The starting design is an antibody Fv modelled against a type II toxin-antitoxin system RelE/ParE family toxin from Alphaproteobacteria. It sits across a helical face of the toxin, with both chains contributing. Nothing here was tested at the bench: the structures and all effects on binding are model predictions.

Target sequence: MQVIFTPRALQHIENLHAYLTDQASELTADRYVGRIVAYCQRLDVFPLRGTRRDDIIPGLRIIGFEHRVNIAFIATAETVLIEGVFYGGQDYEASFREPE

Starting design: VH: EVQLQQSGPELVKPGASVKVSCKASGYTSDYQSFYWVKQNHGESLEWIAYIFEYTDRSFYNQKFQGKATVTLDKSSSTAFMHLNSLTSEDSAVYYCARDYAYFIFWGQGTLVTVSA VL: QAVVTQESALTTSPGETVTLTCRSSTGAITEDNDPNWVQEKPDHLFSGLIGVNNSRAPGVPARFSGSLTGDKAVLTITGAQTEDEAIYFCALVLGNSLVFGGGTKLTVL

The predicted pose of the binder on its target:
């Protein structure tokens, strides 16, 4: 099973990295983003985790990471598609209603 | 799961340079750092530098600025540390390390001996 | 200029519980400092024991545990064994630096 990041999810990761670099340090940002990506890459092991949010996007699941991040993803038979990475109290529902 | 294999020991004369390699295998991503650490005779550890694979940016302990240069070959997942203008004070075991997820994985060390 | 301080040496006996501490000169250690514990065994054999959020590394015995207590990071070995005789380093992320403690030499007699 393959884990793929959408361009929007990659942009979310870039934004989070920049934010953490500014709020803490680049080393902290590097390490935190590294853990998020490693976690996402393991979602194929048990891909039917998290809370279902079919009301937003059919097949969408939301799972928390370290109480600070919500990861939005869709699992198919062959692929786990990472749709977004949201920090703190970001309104991920609004993000999915906007054009990419 | 992450394994790091360092290059072999170096015996060199003062004023020479050495280049230590560190090849990573196992779980990898573009969002990991390589760290370089010196273990002194008294067994203390000093962080030398790190390089983050995604940004290709490196940061140095001020003590090692001008002494060490770190680089990364992404295609082979191999990190390098170049030490220049060696003196007997540079004789030590040098480690690479790599973070992955929650953990730090260590190489086996590379003994560098600077002998007049 | 941050300094990370550990006990220089501790002696324990098999079956005893021993506690190693790690303090930062910059203030209280929090989860944001990514406290890590590393074991050095003879012949410069380094292995990670405790990682971020006090996670135990794969294959590390359950007798090893990490915690944050007061202002410090703590490594606890519950029921020490003779094979646990080693040097234990803590490492902290402080700013853009990875800062090591001086290491604690644990003797198990």
């Amino acid at each position: 099973m393959q884990v793929i990041f959408t361009p929007r999810a990659l942009q979310h990761i870039e934004n989070l990295h920049a934010y953490l670099t500014d709020q803490a340090s680049e080393l902290t940002a590097d390490r935190y983003v590294g853990r998020i990506v490693a976690y996402c890459q393991r979602l194929d092991v048990f891909p039917l985790r998290g809370t279902r949010r079919d009301d937003i996007i059919p097949g969408l699941r939301i799972i928390g990471f370290e109480h600070r991040v919500n990861i939005a993803f869709i699992a198919t038979a062959e692929t786990v598609l990472i749709e977004g990475v949201f920090y703190g109290g970001q309104d991920y529902e609004a993000s999915f209603r906007e054009p990419e | 799961e992450v394994q790091l294999q360092q290059s072999g020991p170096e015996l060199v004369k003062p004023g020479a340079s050495v280049k230590v390699s560190c090849k990573a295998s196992g779980y990898t991503s573009d969002y990991q750092s390589f760290y370089w650490v010196k273990q002194n005779h008294g067994e203390s550890l000093e962080w030398i530098a790190y390089i983050f694979e995604y940004t290709d940016r490196s940061f140095y302990n001020q003590k090692f600025q001008g002494k060490a240069t770190v680089t990364l070959d992404k295609s082979s997942s191999t990190a390098f540390m170049h030490l220049n203008s060696l003196t007997s004070e540079d004789s030590a075991v040098y480690y690479c390390a790599r973070d992955y997820a929650y953990f730090i994985f260590w190489g086996q060390g590379t003994l560098v001996t600077v002998s007049a | 200029q941050a300094v990370v301080t550990q006990e220089s040496a501790l002696t324990t006996s098999p079956g005893e519980t021993v506690t190693l501490t790690c303090r930062s000169s910059t203030g209280a250690i929090t989860e944001d400092n990514d406290p890590n514990w590393v074991q050095e065994k003879p012949d410069h054999l380094f292995s990670g024991l405790i990682g971020v959020n006090n996670s135990r590394a794969p294959g590390v015995p359950a007798r090893f545990s990490g915690s944050l207590t007061g202002d410090k990071a703590v490594l606890t070995i519950t029921g020490a064994q003779t094979e646990d005789e080693a040097i234990y380093f803590c490492a902290l992320v402080l700013g853009n630096s990875l800062v090591f403690g001086g290491g604690t030499k644990l003797t198990v007699l």

Numbering runs sequentially along each chain. H: and L: mark the binder's heavy and light chains, and residues without a prefix belong to the target.

In the middle of the site, H:D99 and L:D34 form salt bridges with R31, and L:D34 also pairs with R35. Toward one end, H:R57 pairs with E26 while CDR-L3 meets S25, E26 and L27. Toward the other, heavy-chain tyrosines cover V33, V37, A38 and R42. Each trial is compared with the template, meaning the best design up to that point.

Trial 1 makes the replacement H:Y35D in CDR-H1, which is predicted to destabilize the complex greatly. The tyrosine hydrogen-bonds to R31, and without it the model finds no reliable placement for the binder. An acid might seem a natural partner for arginine, but aspartate is probably too short to fill the ring's place.

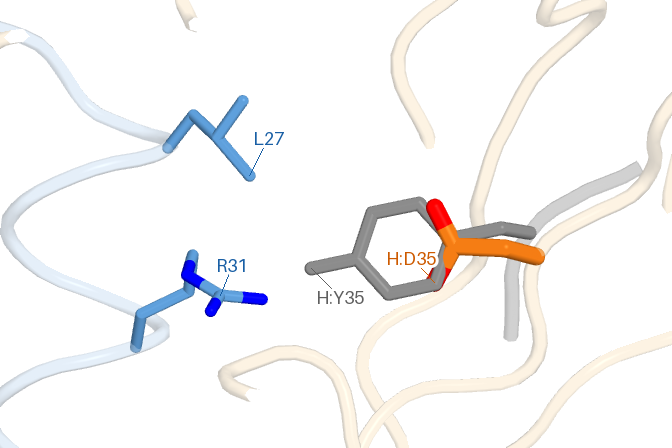
H:Y35D overlaid on the template's pose near L27 and R31, with the old side chain gray, the new one orange and target residues blue. These views use one predicted model apiece and draw its polar contacts as dashes; the discussion ignores those that don't recur across predictions.

Trial 2 combines H:D99W and H:I104K in CDR-H3, and a large destabilization is predicted. H:D99 loses the charge needed for its salt bridge with R31, and H:I104, which only grazes that arginine, becomes positive. The binding mode turns uncertain, and either replacement could be responsible.

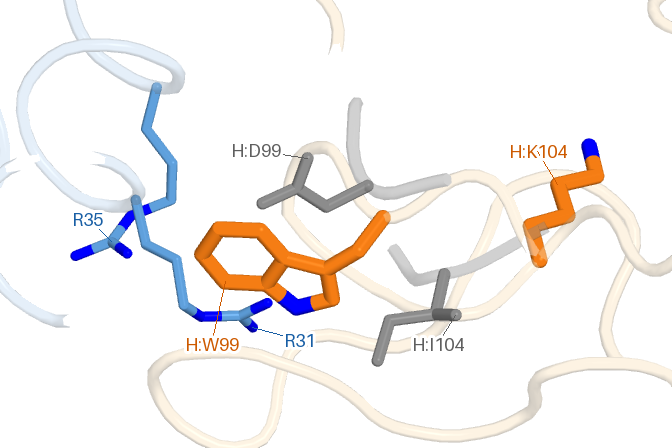
H:D99W and H:I104K overlaid on the template's pose, with R31 and R35.

In trial 3, H:Y31V is predicted to destabilize the complex severely. This CDR-H1 tyrosine lies against V33 and V37, whereas the valine variant has no dependable pose. Being hydrophobic is apparently not enough without the ring's reach and area.

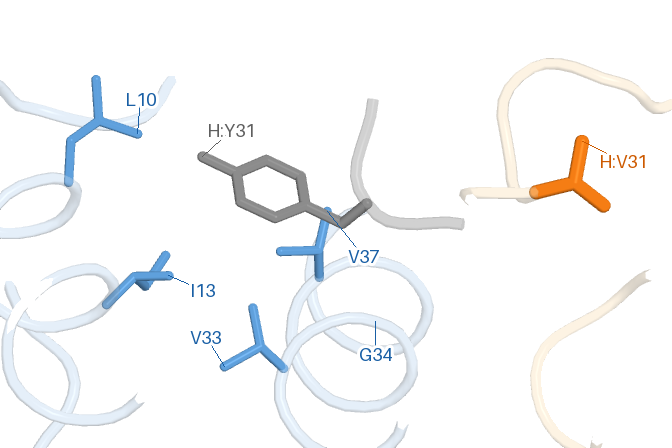
H:Y31V overlaid on the template's pose beside V33, G34 and V37.

Trial 4 pairs H:S29F with H:R57H, for a large predicted loss of stability. The serine only skims V37 and Q41, while the CDR-H2 arginine lies along E26 and forms a salt bridge with it. No convincing pose emerges. Histidine is shorter and mostly neutral, so it may be a poor stand-in, but its effect cannot be separated from the phenylalanine's.

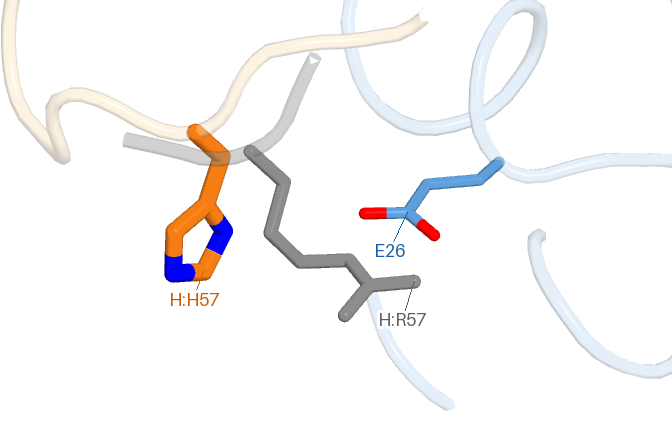
H:R57H overlaid on the template's pose next to E26.

Trial 5 tries H:Y31E, which is predicted to destabilize the complex sharply. The ring that covers V33 and V37 gives way to a carboxylate, presumably ill suited to nonpolar surroundings, and the model cannot settle on an arrangement.

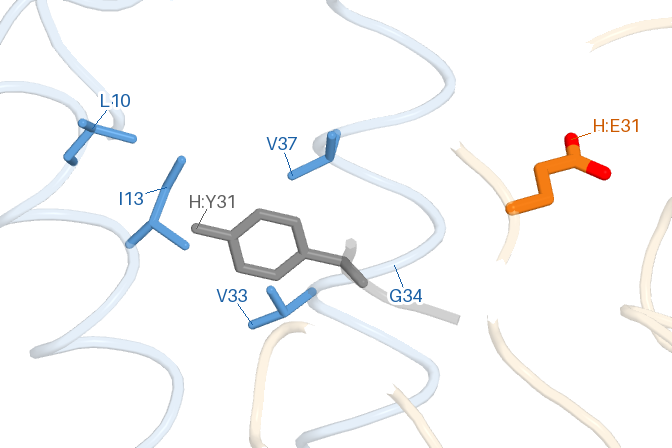
H:Y31E overlaid on the template's pose near V33, G34 and V37.

Trial 6 introduces H:S33I in CDR-H1 and is predicted to stabilize the complex. The serine makes no consistent contact, but isoleucine rests against D30 and R31. Charged residues have nonpolar stems too, and the branched side chain likely fills spare room beside them. This variant becomes the template.

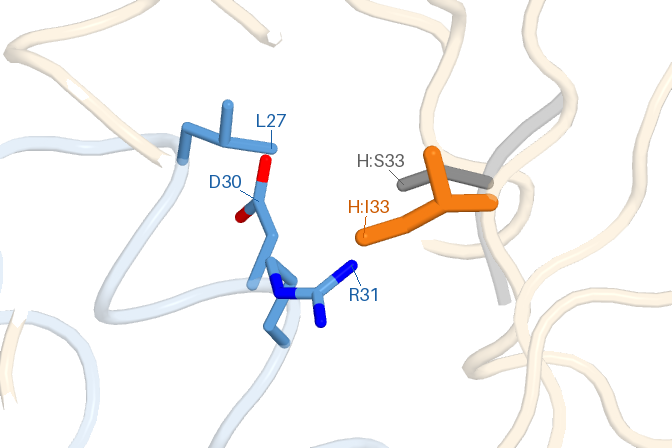
H:S33I with L27, D30 and R31.

For trial 7's H:R57N, the prediction is a much less stable complex. The salt bridge and packing at E26 give way to an uncertain pose. As a lone replacement, it suggests that arginine's length, charge or both matter here.

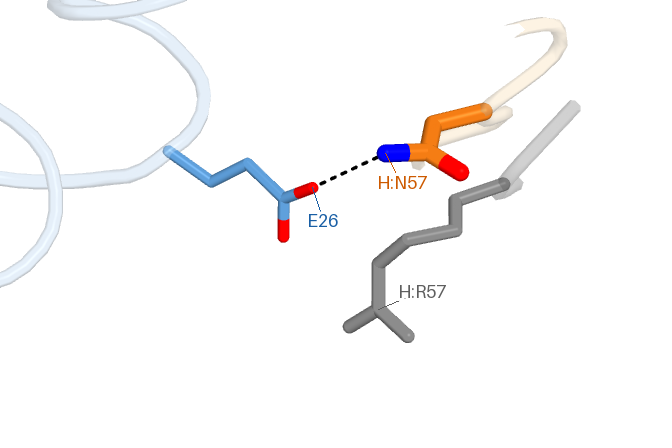
H:R57N next to E26.

In trial 8, H:F52L in CDR-H2 is predicted to destabilize the complex heavily. Phenylalanine lies against D30, and with leucine the binder cannot be placed reliably. The flat ring may provide a fit that a branched chain cannot.

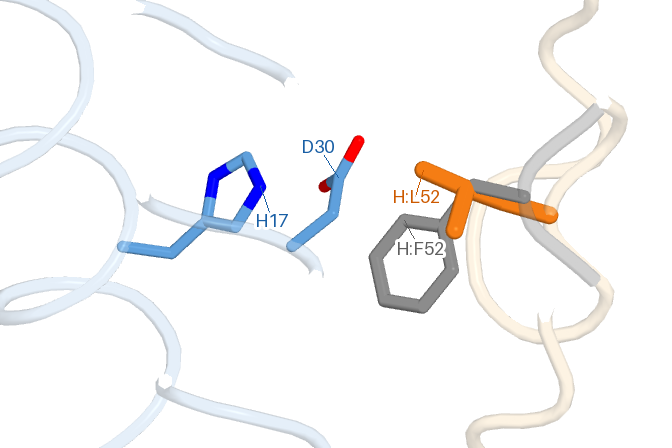
H:F52L with H17 and D30.

Trial 9 makes L:D34E in CDR-L1, which is predicted to stabilize the complex. Both acids form salt bridges with R31 and R35, so the partners alone don't explain the gain. The extra methylene may let the carboxylate meet them at a better distance or angle. The glutamate joins H:I33 in the template.

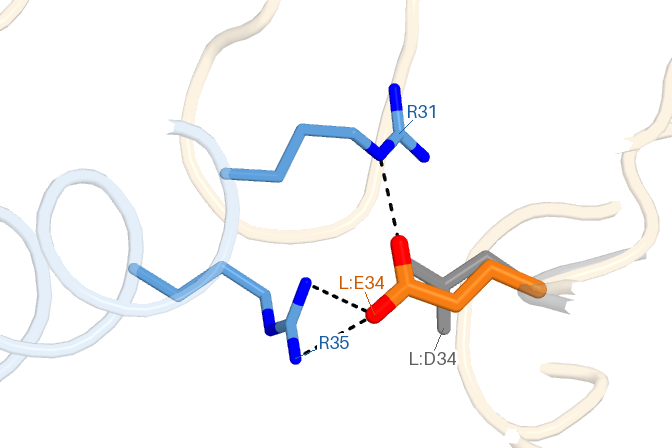
L:D34E with R31 and R35.

Trial 10 tests L:V93A in CDR-L3, and the complex is predicted to be greatly destabilized. Valine touches both L27 and R31, while alanine keeps only L27. A hydrogen bond from H:Y50 to the L27 backbone also disappears, so trimming this side chain seems to loosen its neighborhood.

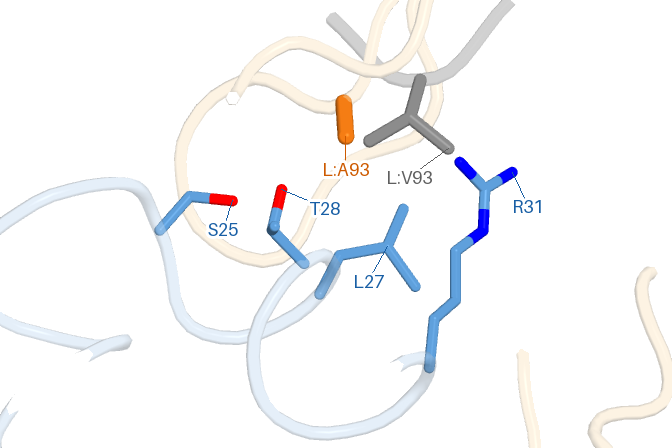
L:V93A among S25, L27, T28 and R31.

Trial 11 repeats H:R57N on the current template and is predicted to destabilize it strongly. This time a pose is available, with asparagine hydrogen-bonding to E26. That neutral bond appears to be a poor substitute for arginine's salt bridge and packing.

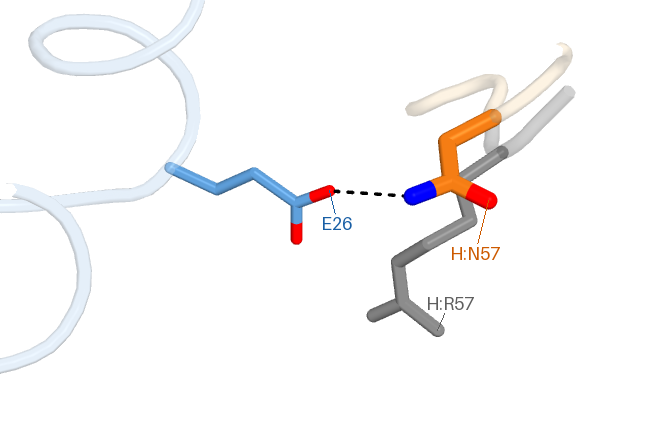
H:R57N beside E26.

Trial 12 brings together L:P35V in CDR-L1 and L:S97A in CDR-L3, a pair predicted to stabilize the complex. L:35 has no lasting target contact as either residue, and L:97 only brushes L27 before and after. Elsewhere, H:Y27 gains packing against A38. An indirect effect on loop shape is plausible, but the contacts don't establish it, and neither replacement can take individual credit. Both are carried forward.

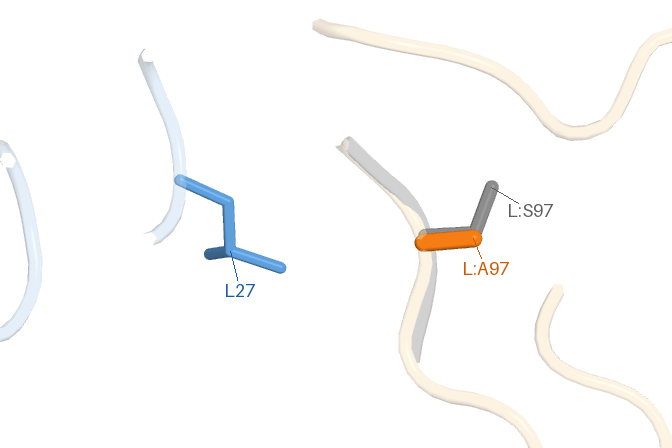
L:S97A near L27.

Trial 13 combines H:I33W and H:R57Y, with a large predicted destabilization. The isoleucine against D30 and R31 and the arginine paired with E26 both go, leaving no trustworthy pose. Tryptophan may be too bulky, though losing the arginine could be enough on its own.

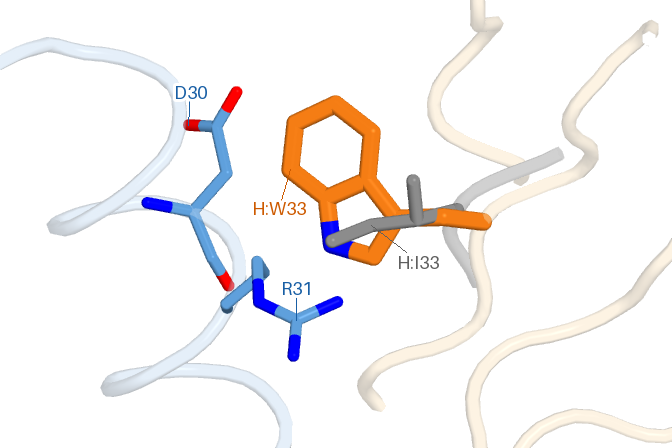
H:I33W overlaid on the template's pose with D30 and R31.

Trial 14 returns to H:Y31E, which is predicted to destabilize this template severely. Glutamate keeps contact with V37 but not V33. H:F52 now meets G34, and H:Y54 meets V33 and V37. Meanwhile H:Y27 leaves A38, H:Y35 leaves L27, and H:Y50 loses its bond to the L27 backbone. The heavy chain seems to shift without making up for the missing ring.

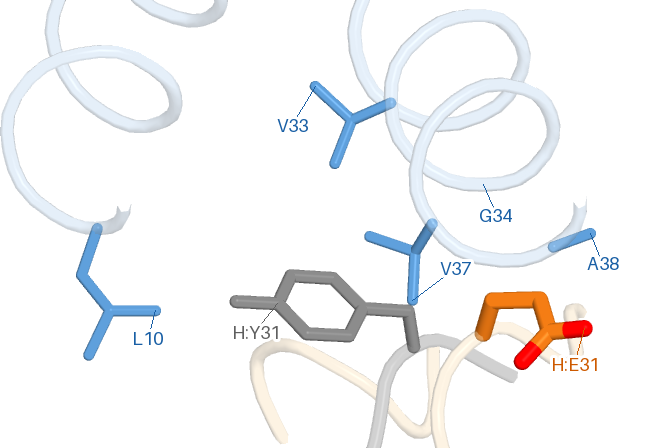
H:Y31E near V33, G34, V37 and A38.

In trial 15, H:F52N together with L:V52I is predicted to destabilize the complex. Asparagine stays against D30 and adds a hydrogen bond to it, while the CDR-L2 isoleucine reaches R31 as well as R35. H:Y31 gains a hydrogen bond to H17 and packing on D30 and G34, but H:Y27 no longer packs against A38, nor H:D99 against R31. Losing the ring at H:52 is a reasonable suspect, although the two replacements are not separated.

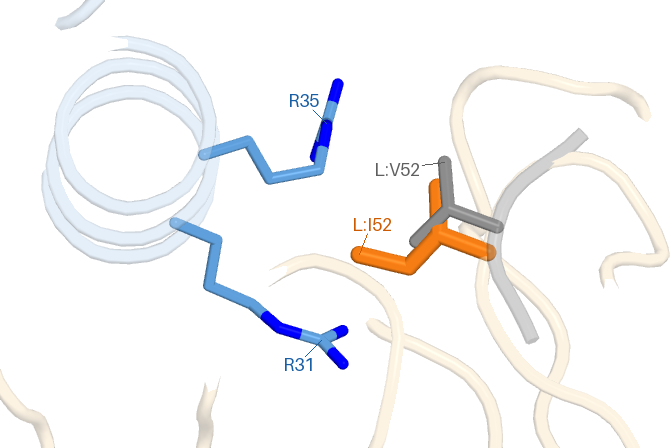
L:V52I with R31 and R35.

Trial 16 makes H:S29R in CDR-H1, and predicted stability drops steeply. The serine has no consistent contact in this template, and arginine merely grazes Q41, while H:Y27 loses A38. A large side chain may disturb the loop, but these small contact changes hardly account for the size of the drop.

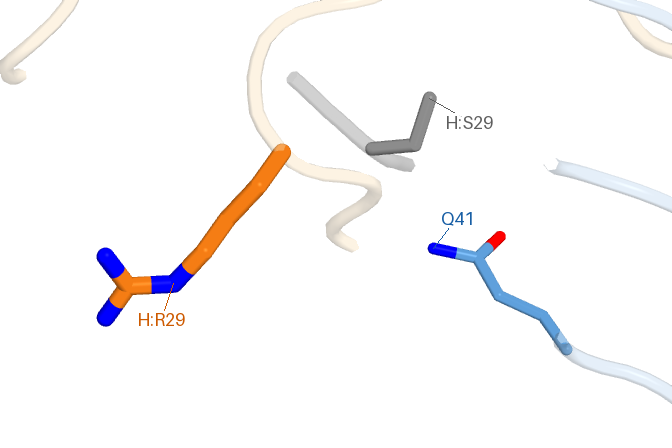
H:S29R near Q41.

Trial 17 tries H:F52R, which is predicted to destabilize the complex greatly. Where phenylalanine simply rests on D30, arginine packs and forms salt bridges with E26 and D30, and hydrogen-bonds to H17. However, H:Y27 loses A38 and H:Y50 loses its bond to the L27 backbone. Attractive local charge pairs apparently cannot replace the ring's contribution to the overall fit.

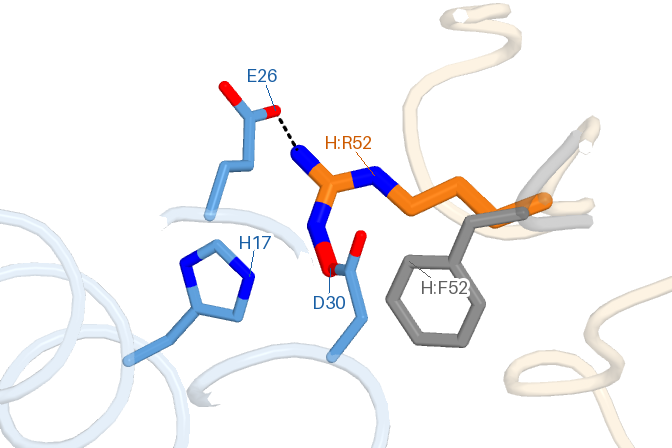
H:F52R with H17, E26 and D30.

Trial 18 pairs H:Y35R with H:A101L, and a far less stable complex is predicted. The tyrosine's packing on L27 and hydrogen bond to R31 give way to a positive charge close to R31. In CDR-H3, alanine only skims R35, A38 and R42, whereas leucine settles against A38, Y39 and R42. H:Y27 stops packing against A38, as does H:D99 against R31. Charge repulsion is a likely contributor, and the leucine's own effect remains unknown.

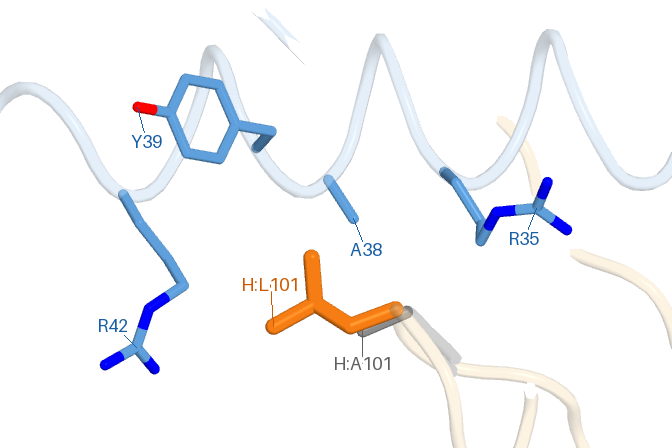
H:A101L with R35, A38, Y39 and R42.

The best design overall is the template from trial 12, carrying H:S33I, L:D34E, L:P35V and L:S97A. It is predicted to form a much more stable complex than the starting design, with a confidently modelled interface.

Final design: VH: EVQLQQSGPELVKPGASVKVSCKASGYTSDYQIFYWVKQNHGESLEWIAYIFEYTDRSFYNQKFQGKATVTLDKSSSTAFMHLNSLTSEDSAVYYCARDYAYFIFWGQGTLVTVSA VL: QAVVTQESALTTSPGETVTLTCRSSTGAITEDNEVNWVQEKPDHLFSGLIGVNNSRAPGVPARFSGSLTGDKAVLTITGAQTEDEAIYFCALVLGNALVFGGGTKLTVL

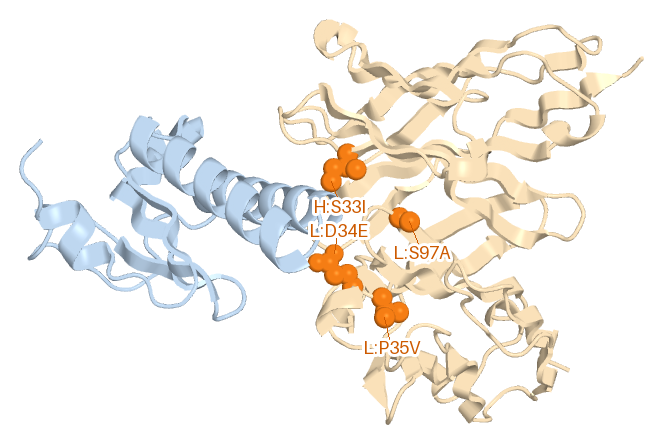
The whole final complex, with the target pale blue, the binder pale orange and the side chains that differ from the start as orange spheres.

For this target, the predictions favor surrounding R31 and R35 with acids and close packing. That means glutamate at L:34 and the retained aspartate at H:99, with tyrosine at H:35, isoleucine at H:33 and valine at L:93 around R31. They also favor a long, positive arginine at H:57 for E26, phenylalanine at H:52 against D30, and tyrosine at H:31 over V33 and V37. L:V35 and L:A97 are supported only as a pair. The bonds from H:Y54 to E14, from H:Y102 to E66 and from CDR-L3 to the S25 to L27 stretch persist, though those side chains were never varied.

The predictions argue against giving up the rings at H:31, H:35 and H:52, shrinking L:93 or removing the charge at H:57. Bulk at H:29 and positive charge beside R31 also look unfavorable. Be wary of a new salt bridge or hydrogen bond that comes at the expense of contacts elsewhere on the helix.